The target is an ArsR family transcriptional regulator from Thermococci.

Target sequence: MHFALPESAEKVLEILEASGALSSRELSLKSRMPERTIRYALRILKEKGFVEEIYLLGDTRKRRYKLKAARDALCFV

Starting nanobody (VHH), numbered sequentially along the chain: QVQLQESGGGLVQAGGSLRLSCAVSGIPSNDYFMYWYRQAPGKQRELVAIILDNGRTNYADSAKGRFTISRDNTKNTVYLQMDNLKPEDTAVYYCNADDDDGEYWGQGTQVTVSS

In silico complex, binder last:
């Protein structure tokens, strides 16, 4: 773990836990944080192994993000 | 067409310096973020440095104090100044960019640090 986790990332994790897979725009709307703030948080979360990118069938232009499986969460510390 | 093109790699002695460049074309605005990754033989690709559209930066612990990421928006170019290089810095260095529409990768530039 080489990068500090920003405070915005904690909010992103809460929303993904409650709502499932979401796009960065949906995360921005639900969190009331700018999309650029969400983009940065998601990059750090992805690098730390907290979230993964997915693409839904029929929605090929926009990435969505979801929490990784629970066993990956054991690496948070 | 978005294109990222790295340059500036090469062979350097330990303790030396290199400056990598990443020329960005095809992104119509300056609101993209830029990242430098590296991948040593037999290892996973790792994030080294981040520069945001507003110029804020962040670094991996292994790069802190030795590497400096910067950007020149008038030239659409991002730099990685690498000082006090060590043999463990030997890797292919990739630039990566994202905006709200997508993520883009360069093809990489080799950095080799000899003792």
């Amino acid at each position: 773990m080489h990068f500090a986790l920003p405070e915005s990332a904690e909010k992103v994790l809460e929303i993904l836990e409650a709502s499932g897979a979401l796009s960065s725009r949906e995360l921005s709307l639900k969190s009331r944080m700018p999309e650029r703030t969400i983009r940065y948080a998601l990059r750090i979360l992805k690098e730390k192994g907290f979230v993964e990118e997915i693409y839904l069938l029929g929605d090929t232009r926009k990435r969505r993000y979801k929490l990784k499986a629970a066993r990956d969460a054991l690496c948070f510390v | 067409q978005v294109q990222l093109q790295e340059s500036g790699g090469g062979l350097v002695q330990a303790g030396g310096s290199l400056r990598l460049s990443c020329a960005v074309s095809g992104i119509p605005s300056n609101d993209y973020f830029m990242y430098w990754y590296r991948q040593a033989p037999g290892k996973q690709r790792e994030l080294v440095a981040i520069i945001l559209d507003n110029g804020r930066t962040n670094y991996a612990d292994s790069a802190k104090g030795r590497f400096t990421i910067s950007r020149d928006n008038t030239k659409n170019t991002v730099y990685l100044q690498m000082d006090n290089l060590k043999p463990e810095d030997t890797a292919v260095y990739y630039c990566n960019a994202d905006d709200d529409d997508g993520e883009y990768w360069g093809q990489g530039t080799q950095v080799t640090v000899s003792s």

All structures and outcomes described here are computed predictions, and none has been verified by measurement.

Introduce p.Asp98Pro + p.Asp100Ala into CDR3 of the starting binder and the result is a large decline in predicted binding. In the parent, Asp98 forms a salt bridge with target Arg43, and Asp100 forms one with target Arg39 while lying close to the like-charged Glu35. The mutations remove both carboxylates, and proline also restricts the loop backbone. The variant cannot be placed reliably on the target, so these causes are only inferred. The starting binder remains the parent.

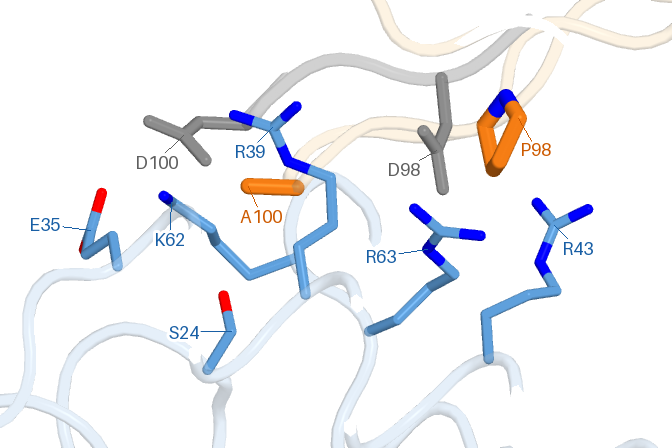
p.Asp98Pro + p.Asp100Ala overlaid on the parent's pose, with old side chains in gray, new ones in orange, and target residues including Glu35, Arg39 and Arg43 in blue. Throughout, dashed lines are the polar contacts of just the one model drawn; the text counts only contacts that most of the models share.

With p.Asp100Tyr, the design is predicted to be a better binder than the parent. Tyr100 gives up the salt bridge to target Arg39 but still rests against Glu35, now without a negative charge, and relief of that repulsion plausibly outweighs the loss. Elsewhere, binder Leu52 and Asn54 settle against target Arg36, and binder Asp61 gains a backbone-to-backbone hydrogen bond with target His2, while some packing on target Tyr40 and Arg39 is lost. This design becomes the parent.

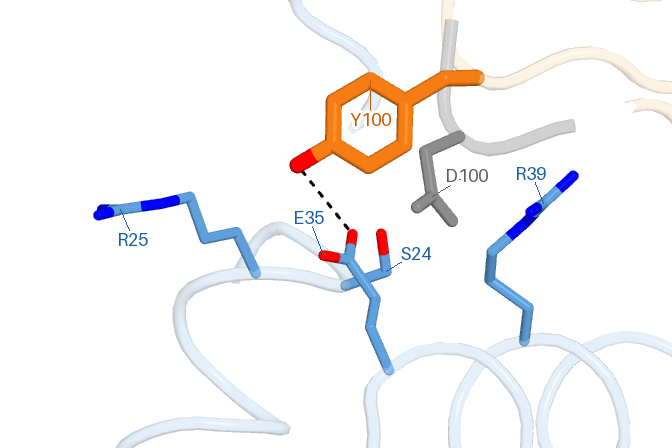
p.Asp100Tyr, with target Ser24, Arg25, Glu35 and Arg39.

The pair p.Asn96Phe + p.Asp101Leu appears to impair modelled binding severely. In the parent's CDR3, Asn96 hydrogen-bonds to target Arg43, while Asp101 lies against target Arg61 and makes a backbone hydrogen bond to Thr60. Hydrophobic replacements probably suit these polar surroundings poorly, but the model offers no dependable complex in which to examine them. Neither mutation is kept.

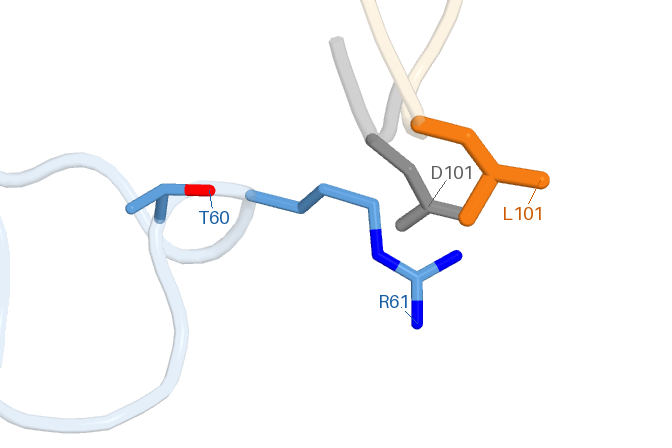
p.Asp101Leu, with target Thr60 and Arg61.

Under the p.Gly102Asn variant, interaction with the target is expected to be essentially unaffected. Binder Gly102 only grazes target Thr60 and Arg63, and the asparagine stays similarly peripheral, brushing Arg61 as well. Binder Asp98 gains a salt bridge to target Arg39, without evident overall benefit. The parent is retained.

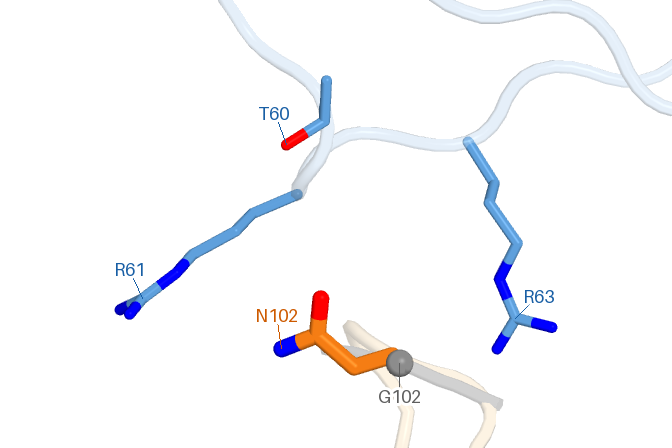
p.Gly102Asn, with target Thr60, Arg61 and Arg63.

According to the prediction, p.Leu52Pro + p.Asp98Gln leaves the nanobody binding far less tightly. In the parent, Leu52 of CDR2 leans on target Arg36, and Asp98 pairs with target Arg43 and Arg63 while making a backbone hydrogen bond to Arg39. Glutamine cannot form salt bridges, and proline may distort CDR2. Either could explain why no convincing bound arrangement emerges, and both mutations are dropped.

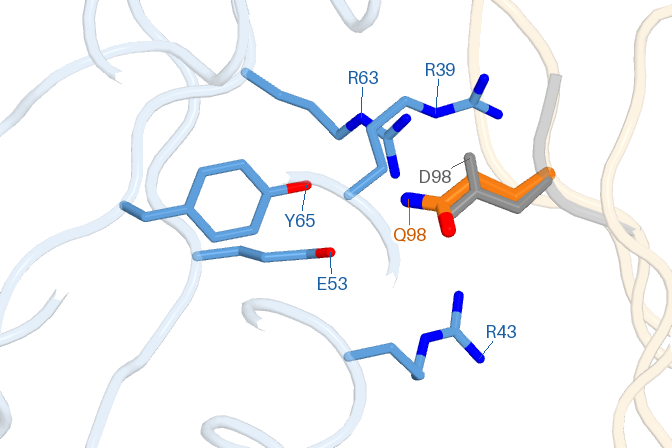
p.Asp98Gln overlaid on the parent's pose, with target Arg39, Arg43, Glu53 and Arg63.

Compared with the parent, the binder carrying p.Leu52Asn + p.Asp53Ile shows a large loss of predicted affinity. Both CDR2 positions engage target Arg36 in the parent, Leu52 through packing and Asp53 through a salt bridge. The mutations make the hydrophobic residue polar and the acidic one hydrophobic, which likely spoils the match to arginine's aliphatic stem and charged tip. The variant's placement is uncertain, and the parent stands.

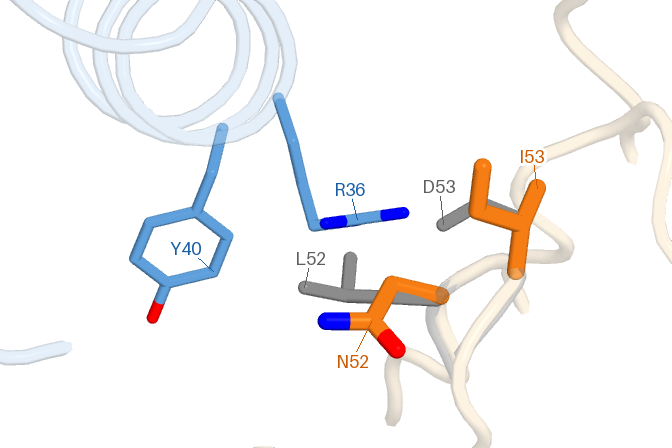
p.Leu52Asn + p.Asp53Ile overlaid on the parent's pose, with target Arg36 and Tyr40.

Introduce p.Phe33Tyr + p.Tyr59Phe and what follows is a steep decline in computed binding. The parent's Phe33, in CDR1, sits against target Arg36 and Arg39, whereas Tyr59, in CDR2, has only marginal contact with target His2 and Phe3. An added hydroxyl at the more closely engaged position 33 may be hard to accommodate. However, no reliable complex is obtained, and the effects of the two mutations are not separated. Neither is carried forward.

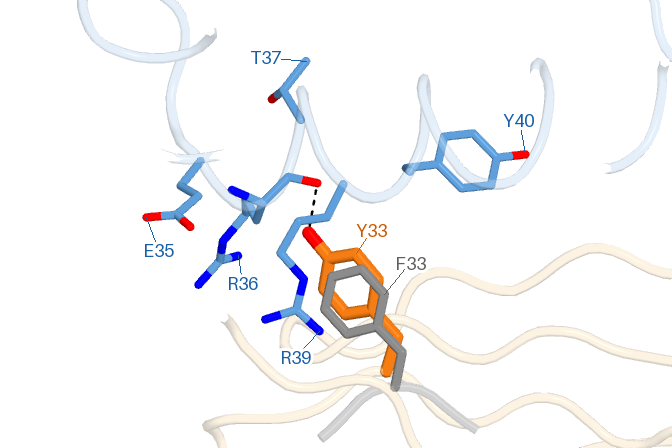
p.Phe33Tyr, with target Arg36, Arg39, Tyr40 and their neighbours.

With p.Asn58Thr + p.Asp101Glu, the design is expected to be a much poorer binder than the parent. Asn58, in the parent's CDR2, contacts target Phe3 and hydrogen-bonds to Tyr40, and binder Asp101 lies beside target Thr60 and Arg61. The mutations preserve polarity and charge, which suggests that side-chain length or shape matters at one or both sites. The new contacts cannot be assigned, and the design is discarded.

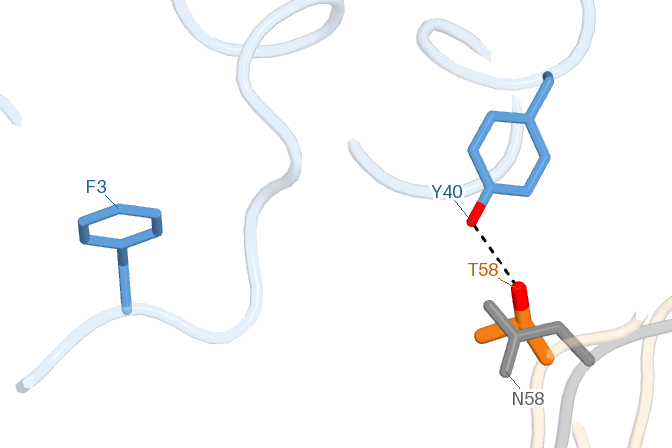
p.Asn58Thr, with target Phe3 and Tyr40.

The combination p.Asn58Leu + p.Gly102Thr appears to weaken predicted binding greatly. Leucine is close in size to binder Asn58 but cannot reproduce its hydrogen bond to target Tyr40. Threonine puts a branched side chain where the parent's flexible Gly102 scarcely meets the target. No trustworthy pose is found, although another setback involving Asn58 is consistent with a role for its amide. The parent is unchanged.

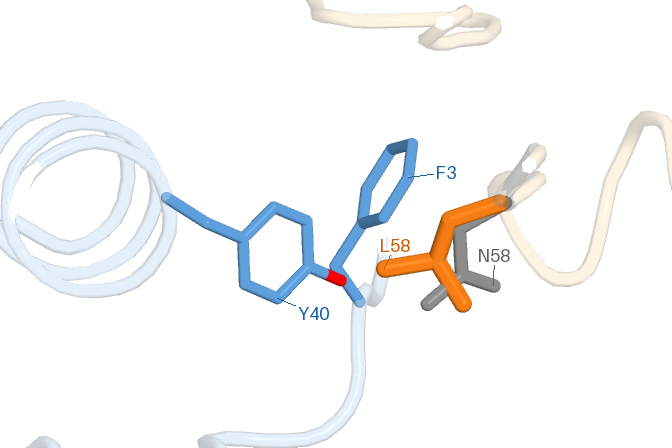
p.Asn58Leu overlaid on the parent's pose, with target Phe3 and Tyr40.

Under the p.Asn54Asp + p.Tyr100Pro variant, interaction with the target is predicted to be disfavoured. In CDR2, Asp54 keeps little of the asparagine's contact with target Arg36, despite its complementary charge. Pro100 lies against target Arg39 instead of Glu35. Binder Phe33 and Leu52 regain contact with target Tyr40, and binder Glu103 pairs with target Arg63, but Leu52 leaves Arg36 and the hydrogen bond from binder Asp61 to target His2 disappears. The losses seem to outweigh the gains, and the design is not kept.

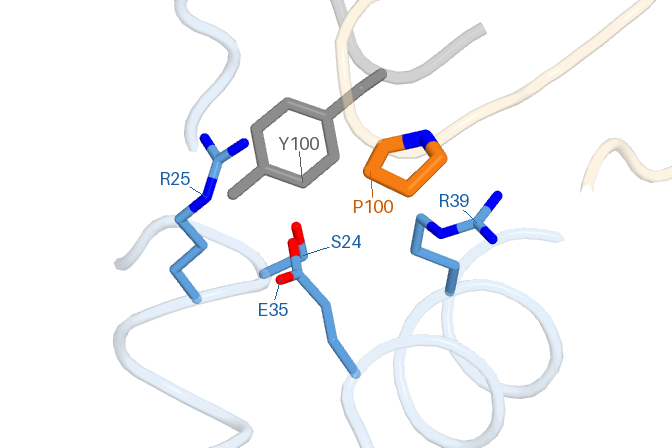
p.Tyr100Pro, with target Ser24, Arg25, Glu35 and Arg39.

In the model, p.Tyr59Thr + p.Tyr100Arg leaves the nanobody binding more tightly. Arg100 preserves the packing against target Glu35 and adds a salt bridge to it. It also lies along target Arg39, despite their like charges, and makes a backbone hydrogen bond to target Arg63 as binder Asp99 loses its own. Thr59 remains at the fringe, near target Phe3. The contacts point to charge pairing at position 100 as the likelier cause, though neither mutation is tested alone. Both pass into the new parent.

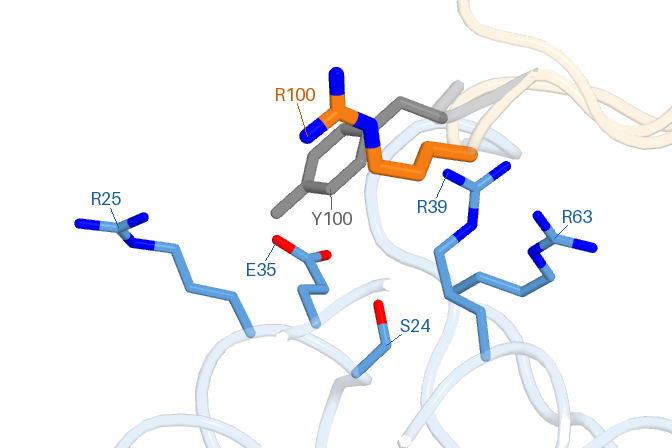
p.Tyr100Arg, with target residues including Glu35, Arg39 and Arg63.

Relative to the parent, the binder carrying p.Tyr35Phe shows essentially no change in predicted affinity. Either ring at this CDR1 position rests against target Arg43, so the hydroxyl seems dispensable. The parent keeps Tyr35.

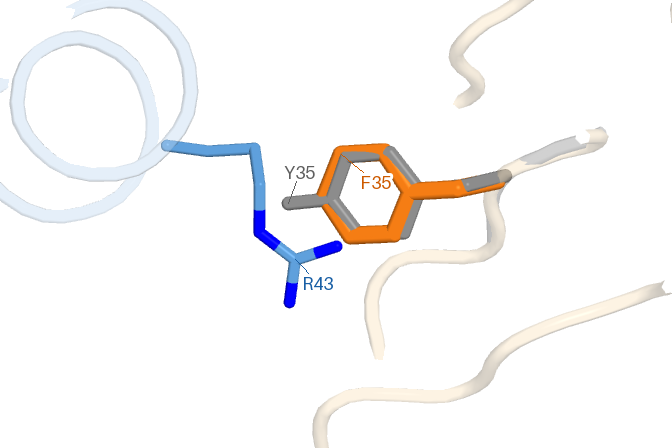
p.Tyr35Phe, with target Arg43.

Introduce p.Thr59Lys + p.Arg100Trp and modelled binding falls sharply. Lys59, like the threonine, only skims target Phe3. Trp100 spreads across target Glu35, Arg36 and Arg39, but forfeits the salt bridge to Glu35 and the backbone hydrogen bond to Arg63. Binder Asp101 also loses its packing against target Arg61. Broader aromatic contact apparently does not compensate for the lost polar interactions, and the parent is retained.

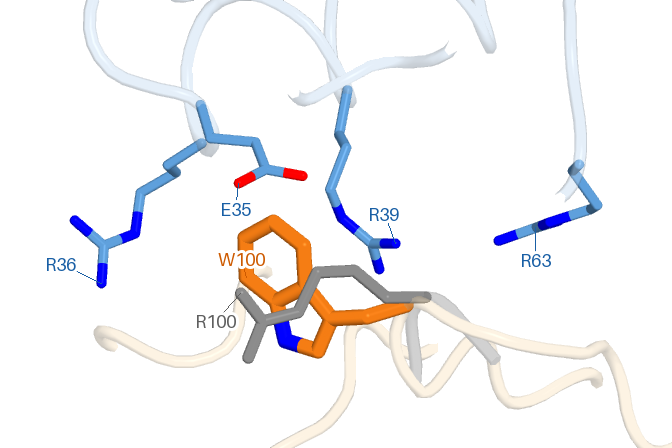
p.Arg100Trp, with target Glu35, Arg36, Arg39 and Arg63.

With p.Phe33Met + p.Arg100Pro, the prediction is for a far poorer binder than the parent. Met33 reaches the same target residues as the phenylalanine, Arg36 and Arg39. Pro100, however, loses target Glu35 altogether and makes only glancing contact with Arg39 and Arg63. This suggests that position 100 accounts for much of the decline, although a cost from removing the Phe33 ring cannot be excluded. Both mutations are rejected.

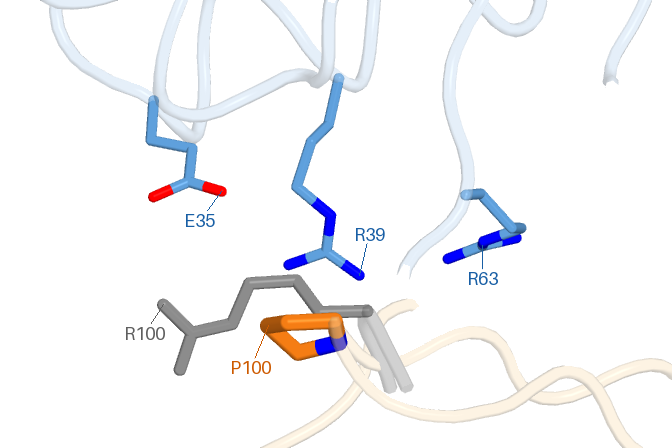
p.Arg100Pro, with target Glu35, Arg39 and Arg63.

The pair p.Met34Ala + p.Gly102Asn appears to improve computed binding. Asn102 makes a backbone hydrogen bond to target Arg63, which the glycine hardly reaches. Position 34, in CDR1, has no stable target contact before or after. Binder Asn96 loses its hydrogen bond to target Arg43, binder Asp101 no longer rests on target Arg61, and binder Asp98 now lies near the like-charged target Glu53, so the contacts explain the gain only in part. Because p.Gly102Asn alone is neutral in an earlier parent, the benefit may involve an indirect effect of Ala34 or the intervening mutations at positions 59 and 100. Both mutations are kept.

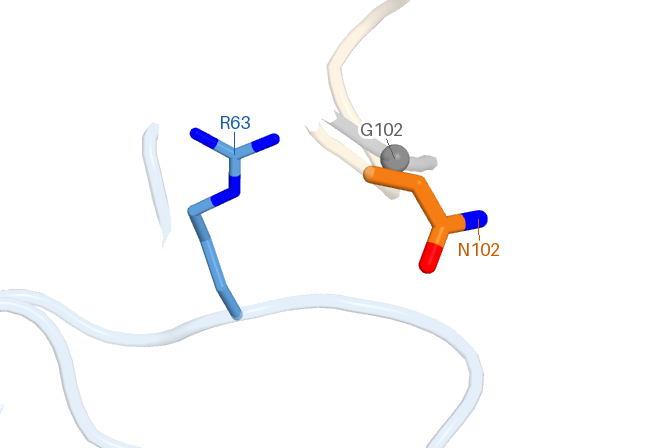
p.Gly102Asn, with target Arg63.

Under the p.Phe33Leu + p.Asp53Ile variant, interaction with the target is expected to be strongly disfavoured. The mutations remove the parent's aromatic ring from beside target Arg36 and Arg39, along with the carboxylate that pairs with Arg36. The model settles on no credible complex, so a weakened hold on Arg36 is an inference. The parent stays in place.

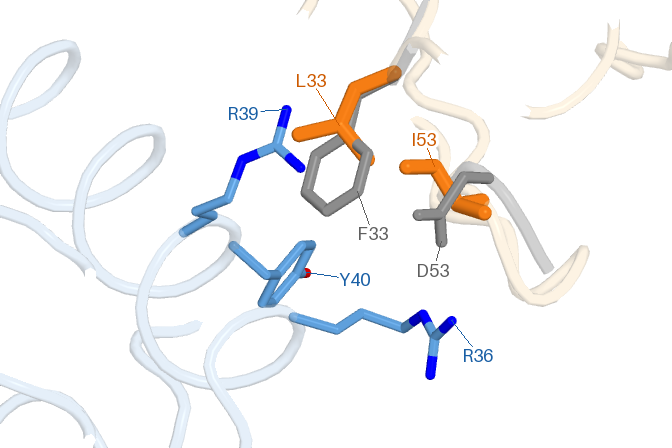
p.Phe33Leu + p.Asp53Ile overlaid on the parent's pose, with target Arg36, Arg39 and Tyr40.

The best design overall carries p.Met34Ala + p.Tyr59Thr + p.Asp100Arg + p.Gly102Asn relative to the starting binder. It is predicted to bind far better than the start, and its interface is modelled with confidence.

Final sequence: QVQLQESGGGLVQAGGSLRLSCAVSGIPSNDYFAYWYRQAPGKQRELVAIILDNGRTNTADSAKGRFTISRDNTKNTVYLQMDNLKPEDTAVYYCNADDRDNEYWGQGTQVTVSS

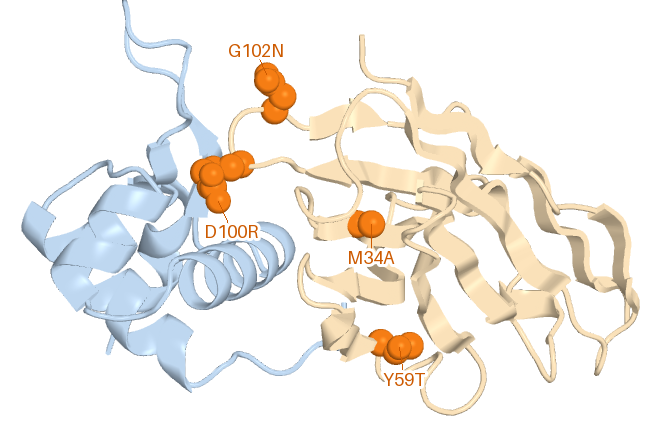
The whole final complex, with the target in pale blue, the binder in pale orange, and side chains that differ from the start as orange spheres.

The predictions favour a binder that meets this target's arginine-rich surface with both carboxylates and packing side chains. Binder Asp53 pairs with target Arg36, Asp98 with target Arg39, Arg43 and Arg63, and Glu103 with target Arg43 and Lys46. Binder Phe33, Leu52 and Asn54 surround target Arg36, and either tyrosine or phenylalanine at position 35 serves against target Arg43. Alongside, binder Leu47, Ile50, Asn58 and Ala60 cover target Phe3, while hydrogen bonds link binder Asn58, Tyr37 and the Asp61 backbone to target Tyr40, Glu47 and His2, respectively.

Position 100 is an exception to the preference for acids, probably because it faces target Glu35. Tyrosine is favoured over aspartate there, and the best designs carry arginine. Asparagine suits position 102, beside target Arg63, at least when accompanied by Ala34. The predictions argue against proline at binder positions 52, 98 and 100, against neutralising Asp53 or Asp98, and against replacing Phe33, Asn58, Arg100 or Asp101. These cautions all come from paired mutations, so they mark risky positions without establishing the cost of any single change.